# Mutating an antibody Fv against ferredoxin

A proline set between a cysteine and a valine marks the site studied here on ferredoxin, a small iron–sulfur electron carrier.

Target sequence: MGKYKLEHDRPNCIGCGACAAVCPEFWEMVEDGKSDIKGAPTRSDHWQEAEFDEKDFEGNKEAADACPVNVIHITNKETGEKVI

Starting Fv: VH: QVQLVQSGAEVKKPGASVKVSCKASGYTFTKEYMHWVRQAPGQGLEWMGTILVKVGLINYAQKFQGRVSMTRDTSTSTVYMELSSLRYEDTAVYYCARSRRLETGRRGSPRRMVIFYWGQGTLVTVSS VL: QSVLTQPASVSGSPGQSITISCTGTSSDVGNLDFLSWYQQHPGKAPKLMIYEATKLSSGVSSRFSGSKSGNTASLTISGLQAEDEADYYCFSIARNNRHVFGGGTKLTVL

Here is the predicted structure of the unmutated complex.
Amino acid sequence: MGKYKLEHDRPNCIGCGACAAVCPEFWEMVEDGKSDIKGAPTRSDHWQEAEFDEKDFEGNKEAADACPVNVIHITNKETGEKVI
Amino acid sequence: QVQLVQSGAEVKKPGASVKVSCKASGYTFTKEYMHWVRQAPGQGLEWMGTILVKVGLINYAQKFQGRVSMTRDTSTSTVYMELSSLRYEDTAVYYCARSRRLETGRRGSPRRMVIFYWGQGTLVTVSS
Amino acid sequence: QSVLTQPASVSGSPGQSITISCTGTSSDVGNLDFLSWYQQHPGKAPKLMIYEATKLSSGVSSRFSGSKSGNTASLTISGLQAEDEADYYCFSIARNNRHVFGGGTKLTVL
């Protein structure tokens, strides 16, 4: 169970590619021109969700910070804090 | 103090290329988008493209695809824009401009990248 | 046709309030969350006035304000002053990672 929840508002992704370029361990560009969180299940609202631990925080935070339309979100599951 | 200092004015003939430099100081060079924007005499602002400096990720405006090349040199904190096959209508002032994350007054709040810092502009004149 | 449409010019007298509009389509620019406004005096680089449609940039007079409704963003200048005479541009990130300026509006202070 990861310390952080990673969410992607994929319907609103504009396909800039920054997340995949900055954090290729977690993010990839796919055929419809948008990005996916690698291996993440898709929710009924078409968002994607995954978990990660502290060692991957910097990479995923950089991916979220680089998103020009702010569709990547990180929540600290232990504190409930919405990091981004 | 954030500064973007561009190379000097250029005069070029049709069919030539021009390469404009933009040297950045006063911030961490690698985390932000750097944009190029031009303005023909008496005309509006026209976005040409952007580079995410850390990874070299490029997004060119479709109008310039095939004629524009944007690069960076992290060792000198410099970005470059090269425009080839110059035409008379490419006469313009060319600006580099840097996005900045603006805090909304609370720590941990989402921050948006917005173009905030501008270079002084470089006049490129295409004439025979 | 332009993704972001602005009037070519507006004018006002000192002390008046004026509004400059910027209209896009929801399919191109969404709800204008990423819209910014820039002021440009002749011979100068643009200056950020408003970001995220409504937020005042640091160091900008509170006489400037931004709003949005539907597909239209508005820049309002109250207490119009001579130094407000300039060109004004809206800018947004549009669909498919396009970045676009409006055509610009020349503000004349009479």

All structures and effects on binding were computed with a model, not measured. Binder residues are labelled HC (heavy chain) or LC (light chain) and numbered sequentially along each chain; unlabelled residues belong to ferredoxin. Each trial began from the parent, the best design up to that point.

## Trial 1: LC Ala94→Leu

With LC Ala94→Leu, predicted binding went up. This CDR-L3 alanine had made no lasting contact, whereas the longer leucine just reached Ile14. Covering a little hydrophobic surface may have helped, and the mutation was kept.

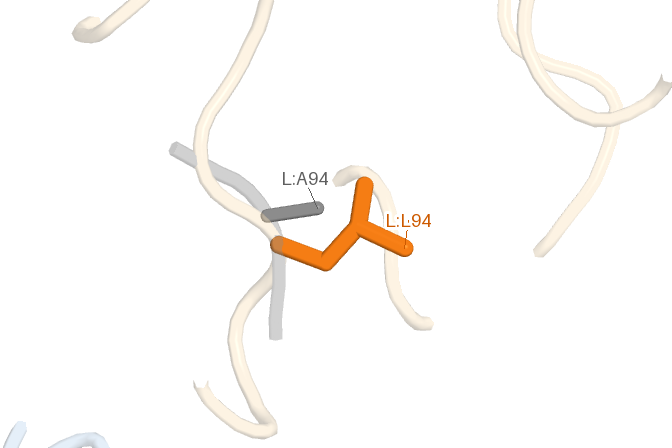
LC Ala94→Leu, with the old side chain gray and the new one orange; target residues, blue in close-ups, are too distant to appear here. In every panel, a dashed line is a polar contact in that particular model; the discussion ignores those that don't recur across predictions.

## Trial 2: HC Arg101→Asn, LC Asn97→Gly

This pair was predicted to weaken binding and was dropped. In CDR-H3, HC Arg101 had hydrogen-bonded to Asn70 and the backbone of Asp65 and Cys67; the shorter asparagine held no stable contact. LC Gly97 lost Cys16 and only grazed Ile14. Either loss could have mattered, and new contacts from HC Gly105 and HC Arg106 apparently did not compensate.

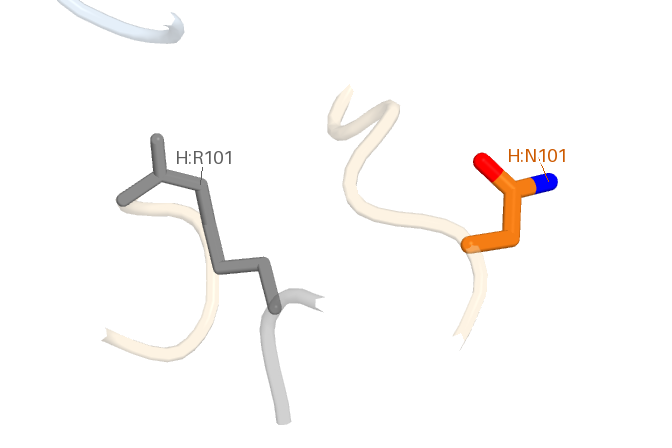
HC Arg101→Asn, with the old binder overlaid on the new pose and no target residue near enough to draw.

## Trial 3: HC Tyr33→Trp, HC Gly105→Pro

Relative to the parent, these mutations raised predicted affinity, and both were kept. In CDR-H1, tryptophan preserved tyrosine's hydrogen bond to the Ala66 backbone while laying its larger ring against Cys16 and Ala18. HC Pro105 stayed off the target but may have stiffened CDR-H3, where HC Met113 gained a backbone hydrogen bond with Pro68. HC Lys31 also formed a salt bridge with Asp65. Neither mutation was tested alone.

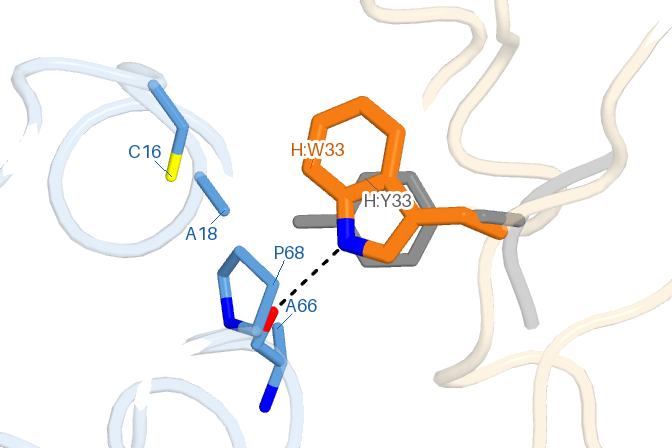
HC Tyr33→Trp with target Cys16, Ala18, Ala66 and Pro68.

## Trial 4: HC Gly108→Arg

HC Gly108→Arg tended to leave modelled binding alone. Neither residue engaged ferredoxin steadily from this CDR-H3 position, so the added charge had no partner. The parent stood.

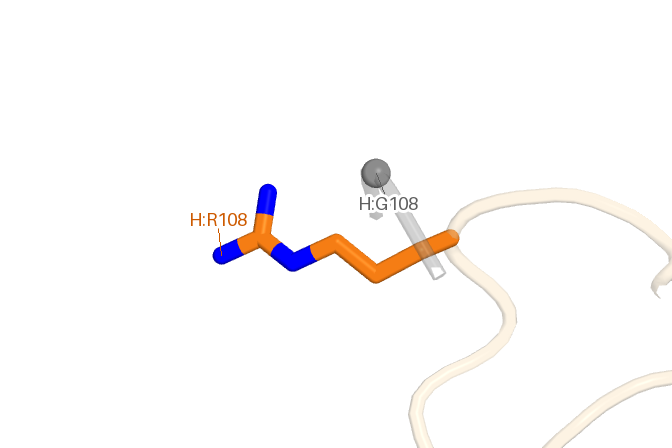
HC Gly108→Arg, with the old binder overlaid on the new pose and no target residue within drawing range.

## Trial 5: HC Arg101→Lys, HC Pro110→Leu, LC Phe34→Gln, LC Asn97→Phe

For this variant, predicted affinity was lower than the parent's. HC Lys101 kept the hydrogen bond to the Asp65 backbone and added a salt bridge, while LC Phe97 extended its contacts to Pro68. HC Leu110 still brushed Asn70, and LC Gln34 still lay against Val69. These contacts did not explain the decline. The set was discarded.

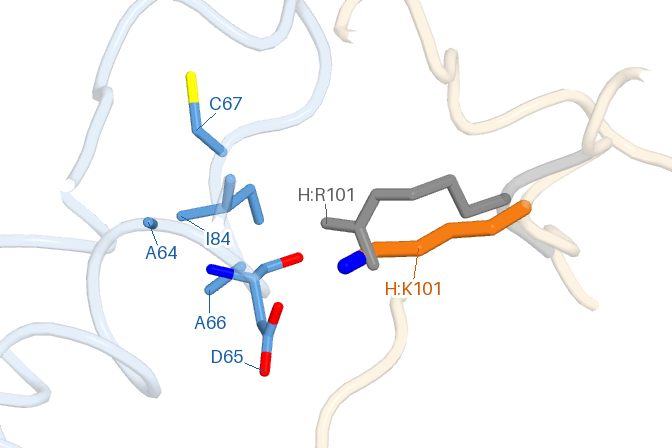
HC Arg101→Lys with target Ala64, Asp65, Ala66, Cys67 and Ile84.

## Trial 6: HC Met113→Arg

Compared with the parent, the binder carrying HC Met113→Arg showed essentially no change in computed affinity. Arginine retained both the packing and the backbone hydrogen bond with Pro68, and traded contact with Ala66 for a hydrogen bond to the Asp65 backbone. HC Lys31 lost its salt bridge to Asp65, so gains and losses may have cancelled. Methionine stayed.

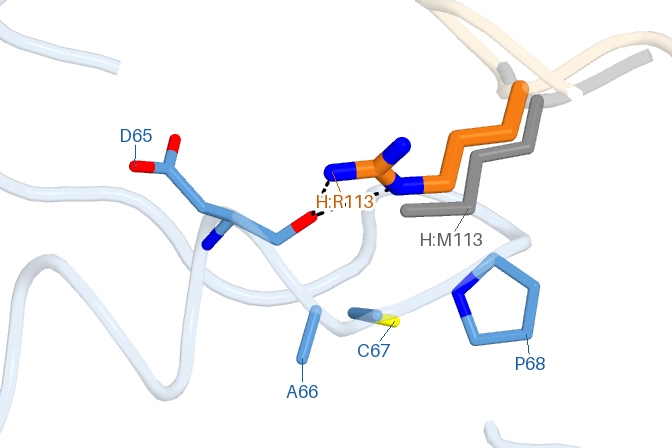
HC Met113→Arg with target Asp65, Ala66, Cys67 and Pro68.

## Trial 7: HC Lys31→Tyr, HC Arg112→Leu, HC Met113→Phe, LC Arg95→Trp

When these mutations were made, predicted binding went down. HC Tyr31 gave up the Asp65 salt bridge for contacts with Val22, Glu62 and Ala66. HC Leu112 remained on Val69, HC Phe113 exchanged Ala66 for Cys67, and LC Trp95 settled against Asn12 and Ile14. Removing three positive charges near an acidic target may have outweighed the new packing. None was kept.

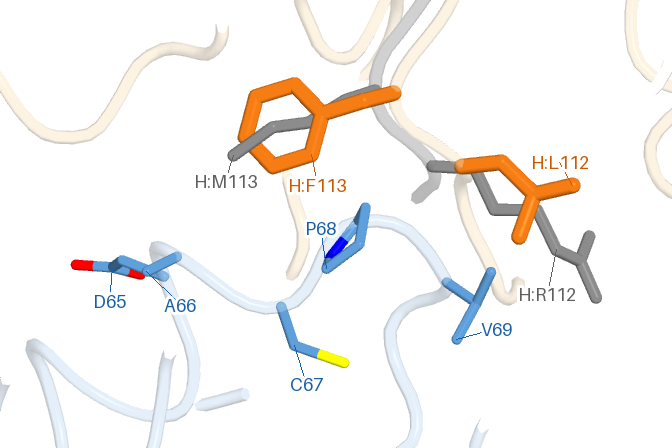
HC Met113→Phe and HC Arg112→Leu with target Asp65 through Val69.

## Trial 8: HC Lys31→His, HC Leu57→Ile, HC Gly108→Gln, LC Asn96→Trp

This combination was predicted to leave binding about unchanged and was set aside. LC Trp96 gained a backbone hydrogen bond with Ile14 and rested against Asp32 and Gly33. HC His31 replaced the Asp65 salt bridge with a hydrogen bond to Glu62, HC Ile57 shifted from Gly17 toward Ala21, and HC Gln108 remained free. HC Trp33 and HC Leu52 both lost Ala18, perhaps offsetting the gains.

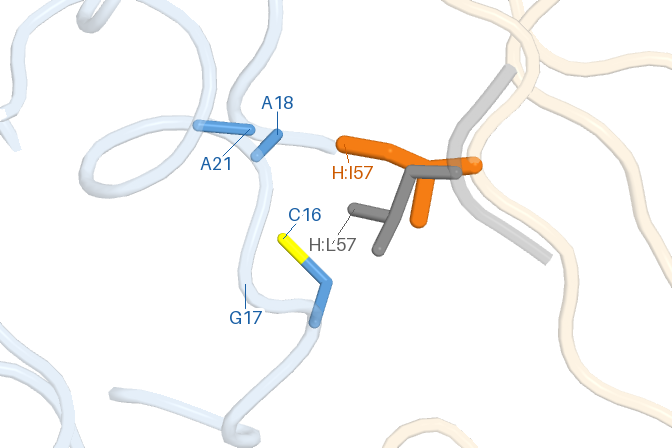
HC Leu57→Ile with target Cys16, Gly17, Ala18 and Ala21.

## Trial 9: HC Gly108→Arg, HC Met113→Arg

Together, these arginines neither raised nor lowered predicted affinity, matching their separate trials. HC Arg108 again found no partner. HC Arg113 formed a salt bridge with Asp65 as HC Lys31 lost its own, suggesting a simple exchange. The parent was retained.

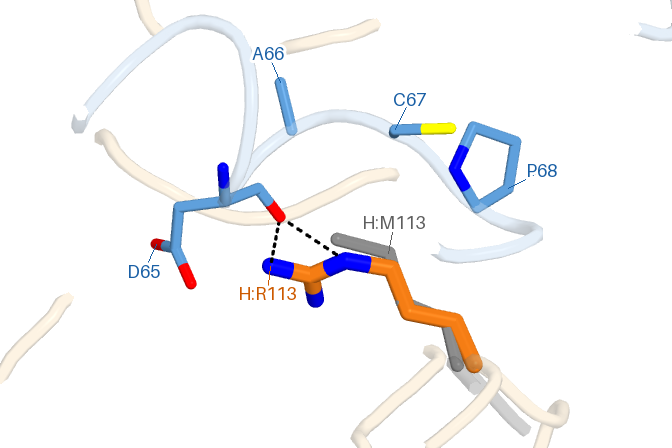
HC Met113→Arg with target Asp65 through Pro68.

## Trial 10: HC Gly108→Arg, HC Ser109→Arg, LC Leu32→Ile

This set improved modelled binding and was carried forward. Unlike the serine it replaced, HC Arg109 reached the target, forming a salt bridge with Glu7, hydrogen-bonding to the Ile84 backbone, and lying along His73 and the like-charged Lys82. HC Arg108 and LC Ile32 made no steady contact, although nearby LC Asn31 gained a hydrogen bond to Asn12. The wider reach of CDR-H3 was a plausible cause, but was not isolated.

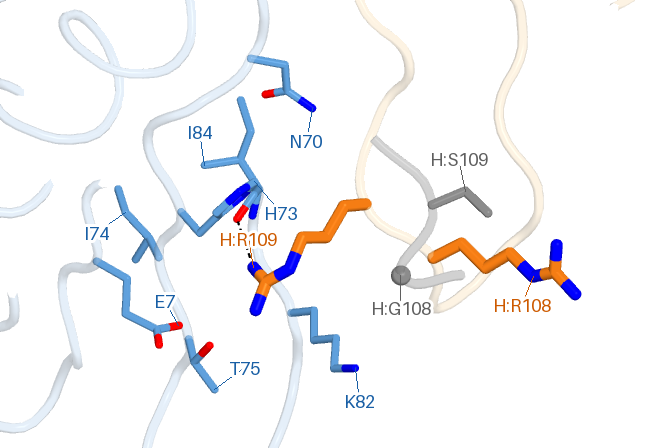
HC Ser109→Arg and HC Gly108→Arg, with the old binder overlaid on the new pose, near target Glu7, His73, Lys82 and Ile84.

## Trial 11: HC Glu32→Tyr, HC Arg107→Ser, HC Arg112→Pro, LC Asn96→Gly

This variant's predicted affinity was higher than the parent's, and all four mutations were kept. LC Gly96 made a backbone hydrogen bond with Ile14, as tryptophan had, so that bond did not require glycine. HC Tyr32 removed a negative charge without contacting the target, and HC Ser107 skimmed Asn70 and His73. HC Pro112 lost arginine's hydrogen bond to Val69, while CDR-H2 gained packing against Ala21, Glu62 and Ala66. The loops may have seated better, though the contacts singled out no cause.

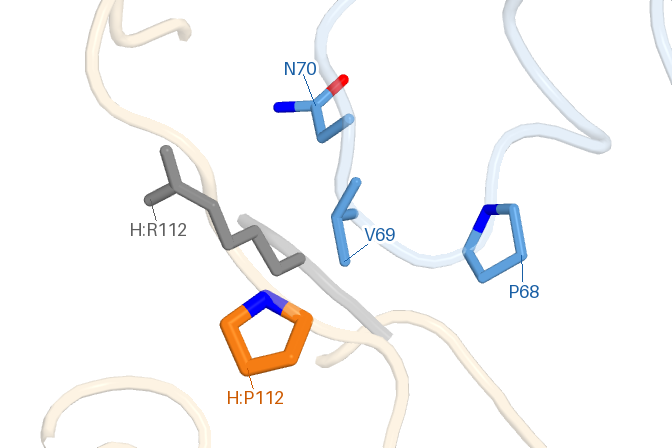
HC Arg112→Pro with target Pro68, Val69 and Asn70.

## Trial 12: HC Pro110→Val, HC Pro112→Gln, LC Gly96→Glu

Against the parent, this binder showed a large loss of predicted affinity and was discarded. HC Val110 exchanged proline's packing against Asn12 and Val71 for a backbone hydrogen bond to Asn70, and HC Gln112 only grazed Pro68. HC Arg101 lost its bond to Cys67, and HC Arg108 lost a Glu7 salt bridge present in the parent. Removing the prolines may have loosened CDR-H3. LC Glu96 kept the Ile14 bond but brought negative charge toward an acidic protein.

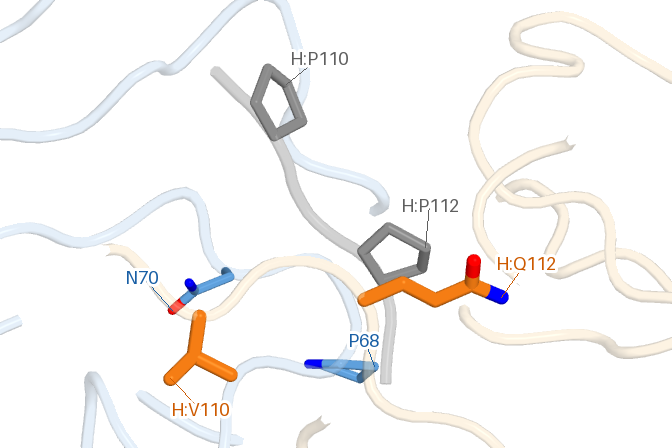
HC Pro110→Val and HC Pro112→Gln, with the old binder overlaid on the new pose, near target Pro68 and Asn70.

## Trial 13: HC Arg106→His, HC Ser107→Leu

With these mutations, predicted binding stayed put, as did the parent. HC His106 lost a hydrogen bond to the Lys82 backbone but added contact with Ile84, possibly an even trade. HC Leu107 touched Asn70 and His73 as lightly as serine had.

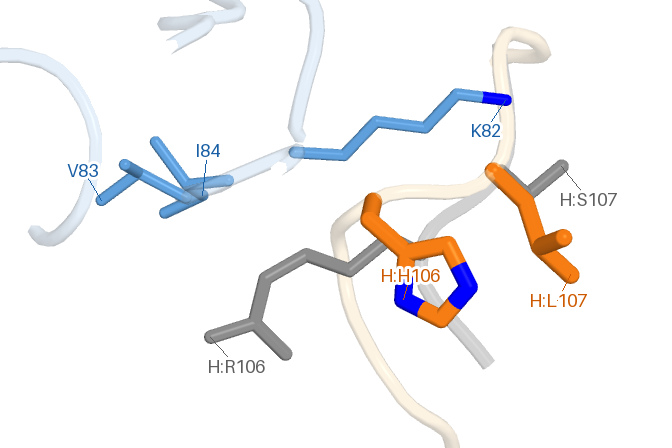
HC Arg106→His and HC Ser107→Leu with target Lys82, Val83 and Ile84.

## Trial 14: HC Arg106→Ser, HC Pro112→Ala, HC Met113→Asp

These mutations were predicted to leave binding much the same and were not adopted. HC Ser106 nearly let go of Lys82, and HC Ala112 remained peripheral. HC Asp113 lost Ala66 but hydrogen-bonded to Asn70, while HC Arg101 gained a salt bridge with Asp65. The backbone bond from HC Asp113 to Pro68 survived, which may explain the tolerance for so different a side chain.

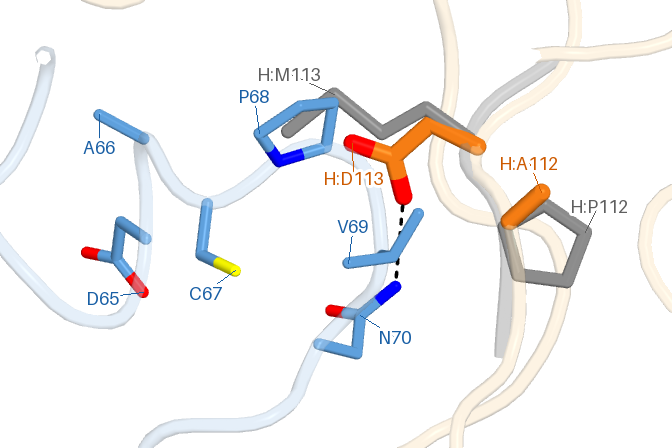
HC Met113→Asp and HC Pro112→Ala with target Asp65 through Asn70.

## Trial 15: LC Arg95→Ala

LC Arg95→Ala left computed affinity about level with the parent's. Alanine lost Lys34 and a hydrogen bond to the Asp32 backbone, keeping only slight contact with Ile14, while HC Leu57 gained Ala21. The arginine's contacts apparently contributed little on balance. The parent stood.

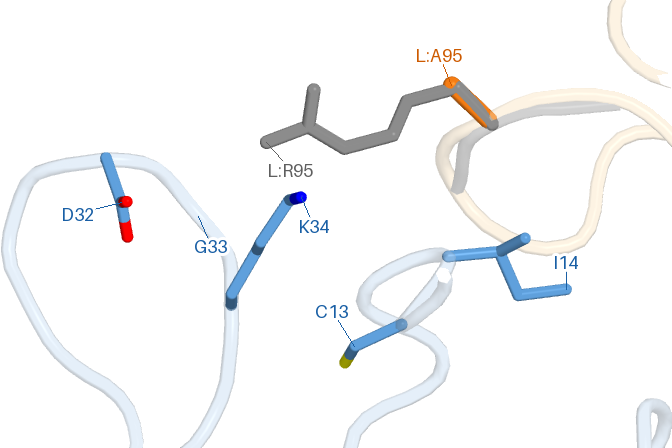
LC Arg95→Ala with target Cys13, Ile14, Asp32, Gly33 and Lys34.

## What ferredoxin asked of a binder

The best design came from trial 11. It was predicted to bind far better than the starting Fv, with a confidently modelled interface.

Final Fv: VH: QVQLVQSGAEVKKPGASVKVSCKASGYTFTKYWMHWVRQAPGQGLEWMGTILVKVGLINYAQKFQGRVSMTRDTSTSTVYMELSSLRYEDTAVYYCARSRRLETPRSRRPRPMVIFYWGQGTLVTVSS VL: QSVLTQPASVSGSPGQSITISCTGTSSDVGNIDFLSWYQQHPGKAPKLMIYEATKLSSGVSSRFSGSKSGNTASLTISGLQAEDEADYYCFSILRGNRHVFGGGTKLTVL

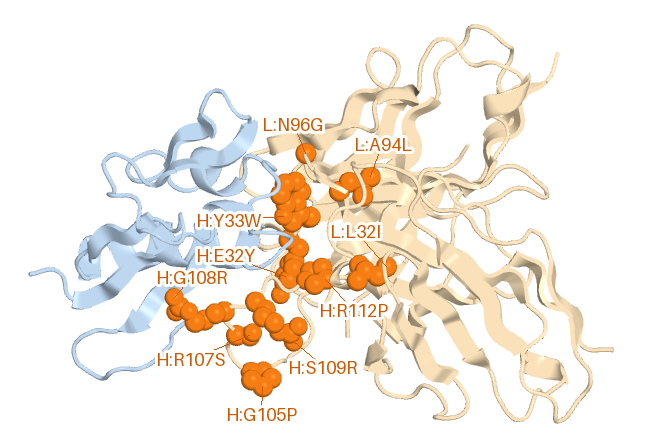
The final complex, with ferredoxin pale blue, the binder pale orange and side chains differing from the start as orange spheres.

The predictions favored hydrophobic cover over the cysteine-rich patch: HC Trp33 against Cys16, Ala18 and Pro68, supported by aliphatic HC Leu52, HC Val55 and HC Leu57, with LC Leu94 near Ile14. They also favored long, basic side chains. HC Arg101 hydrogen-bonded to Asn70 and the backbone of Ala64, Asp65 and Cys67, while HC Lys54 paired with Glu62. Glu7 took an arginine, first HC Arg109 and finally HC Arg108.

Backbone hydrogen bonds joined HC Arg111 to Val69, HC Met113 to Pro68 and LC Gly96 to Ile14, so loop shape probably mattered too. HC positions 106, 107 and 113 and LC position 95 tolerated varied side chains. The predictions disfavored sets that replaced HC Arg101 together with LC Asn97, removed HC Pro110, or exchanged several basic residues for bulky hydrophobic ones, although each warning rested on combined mutations.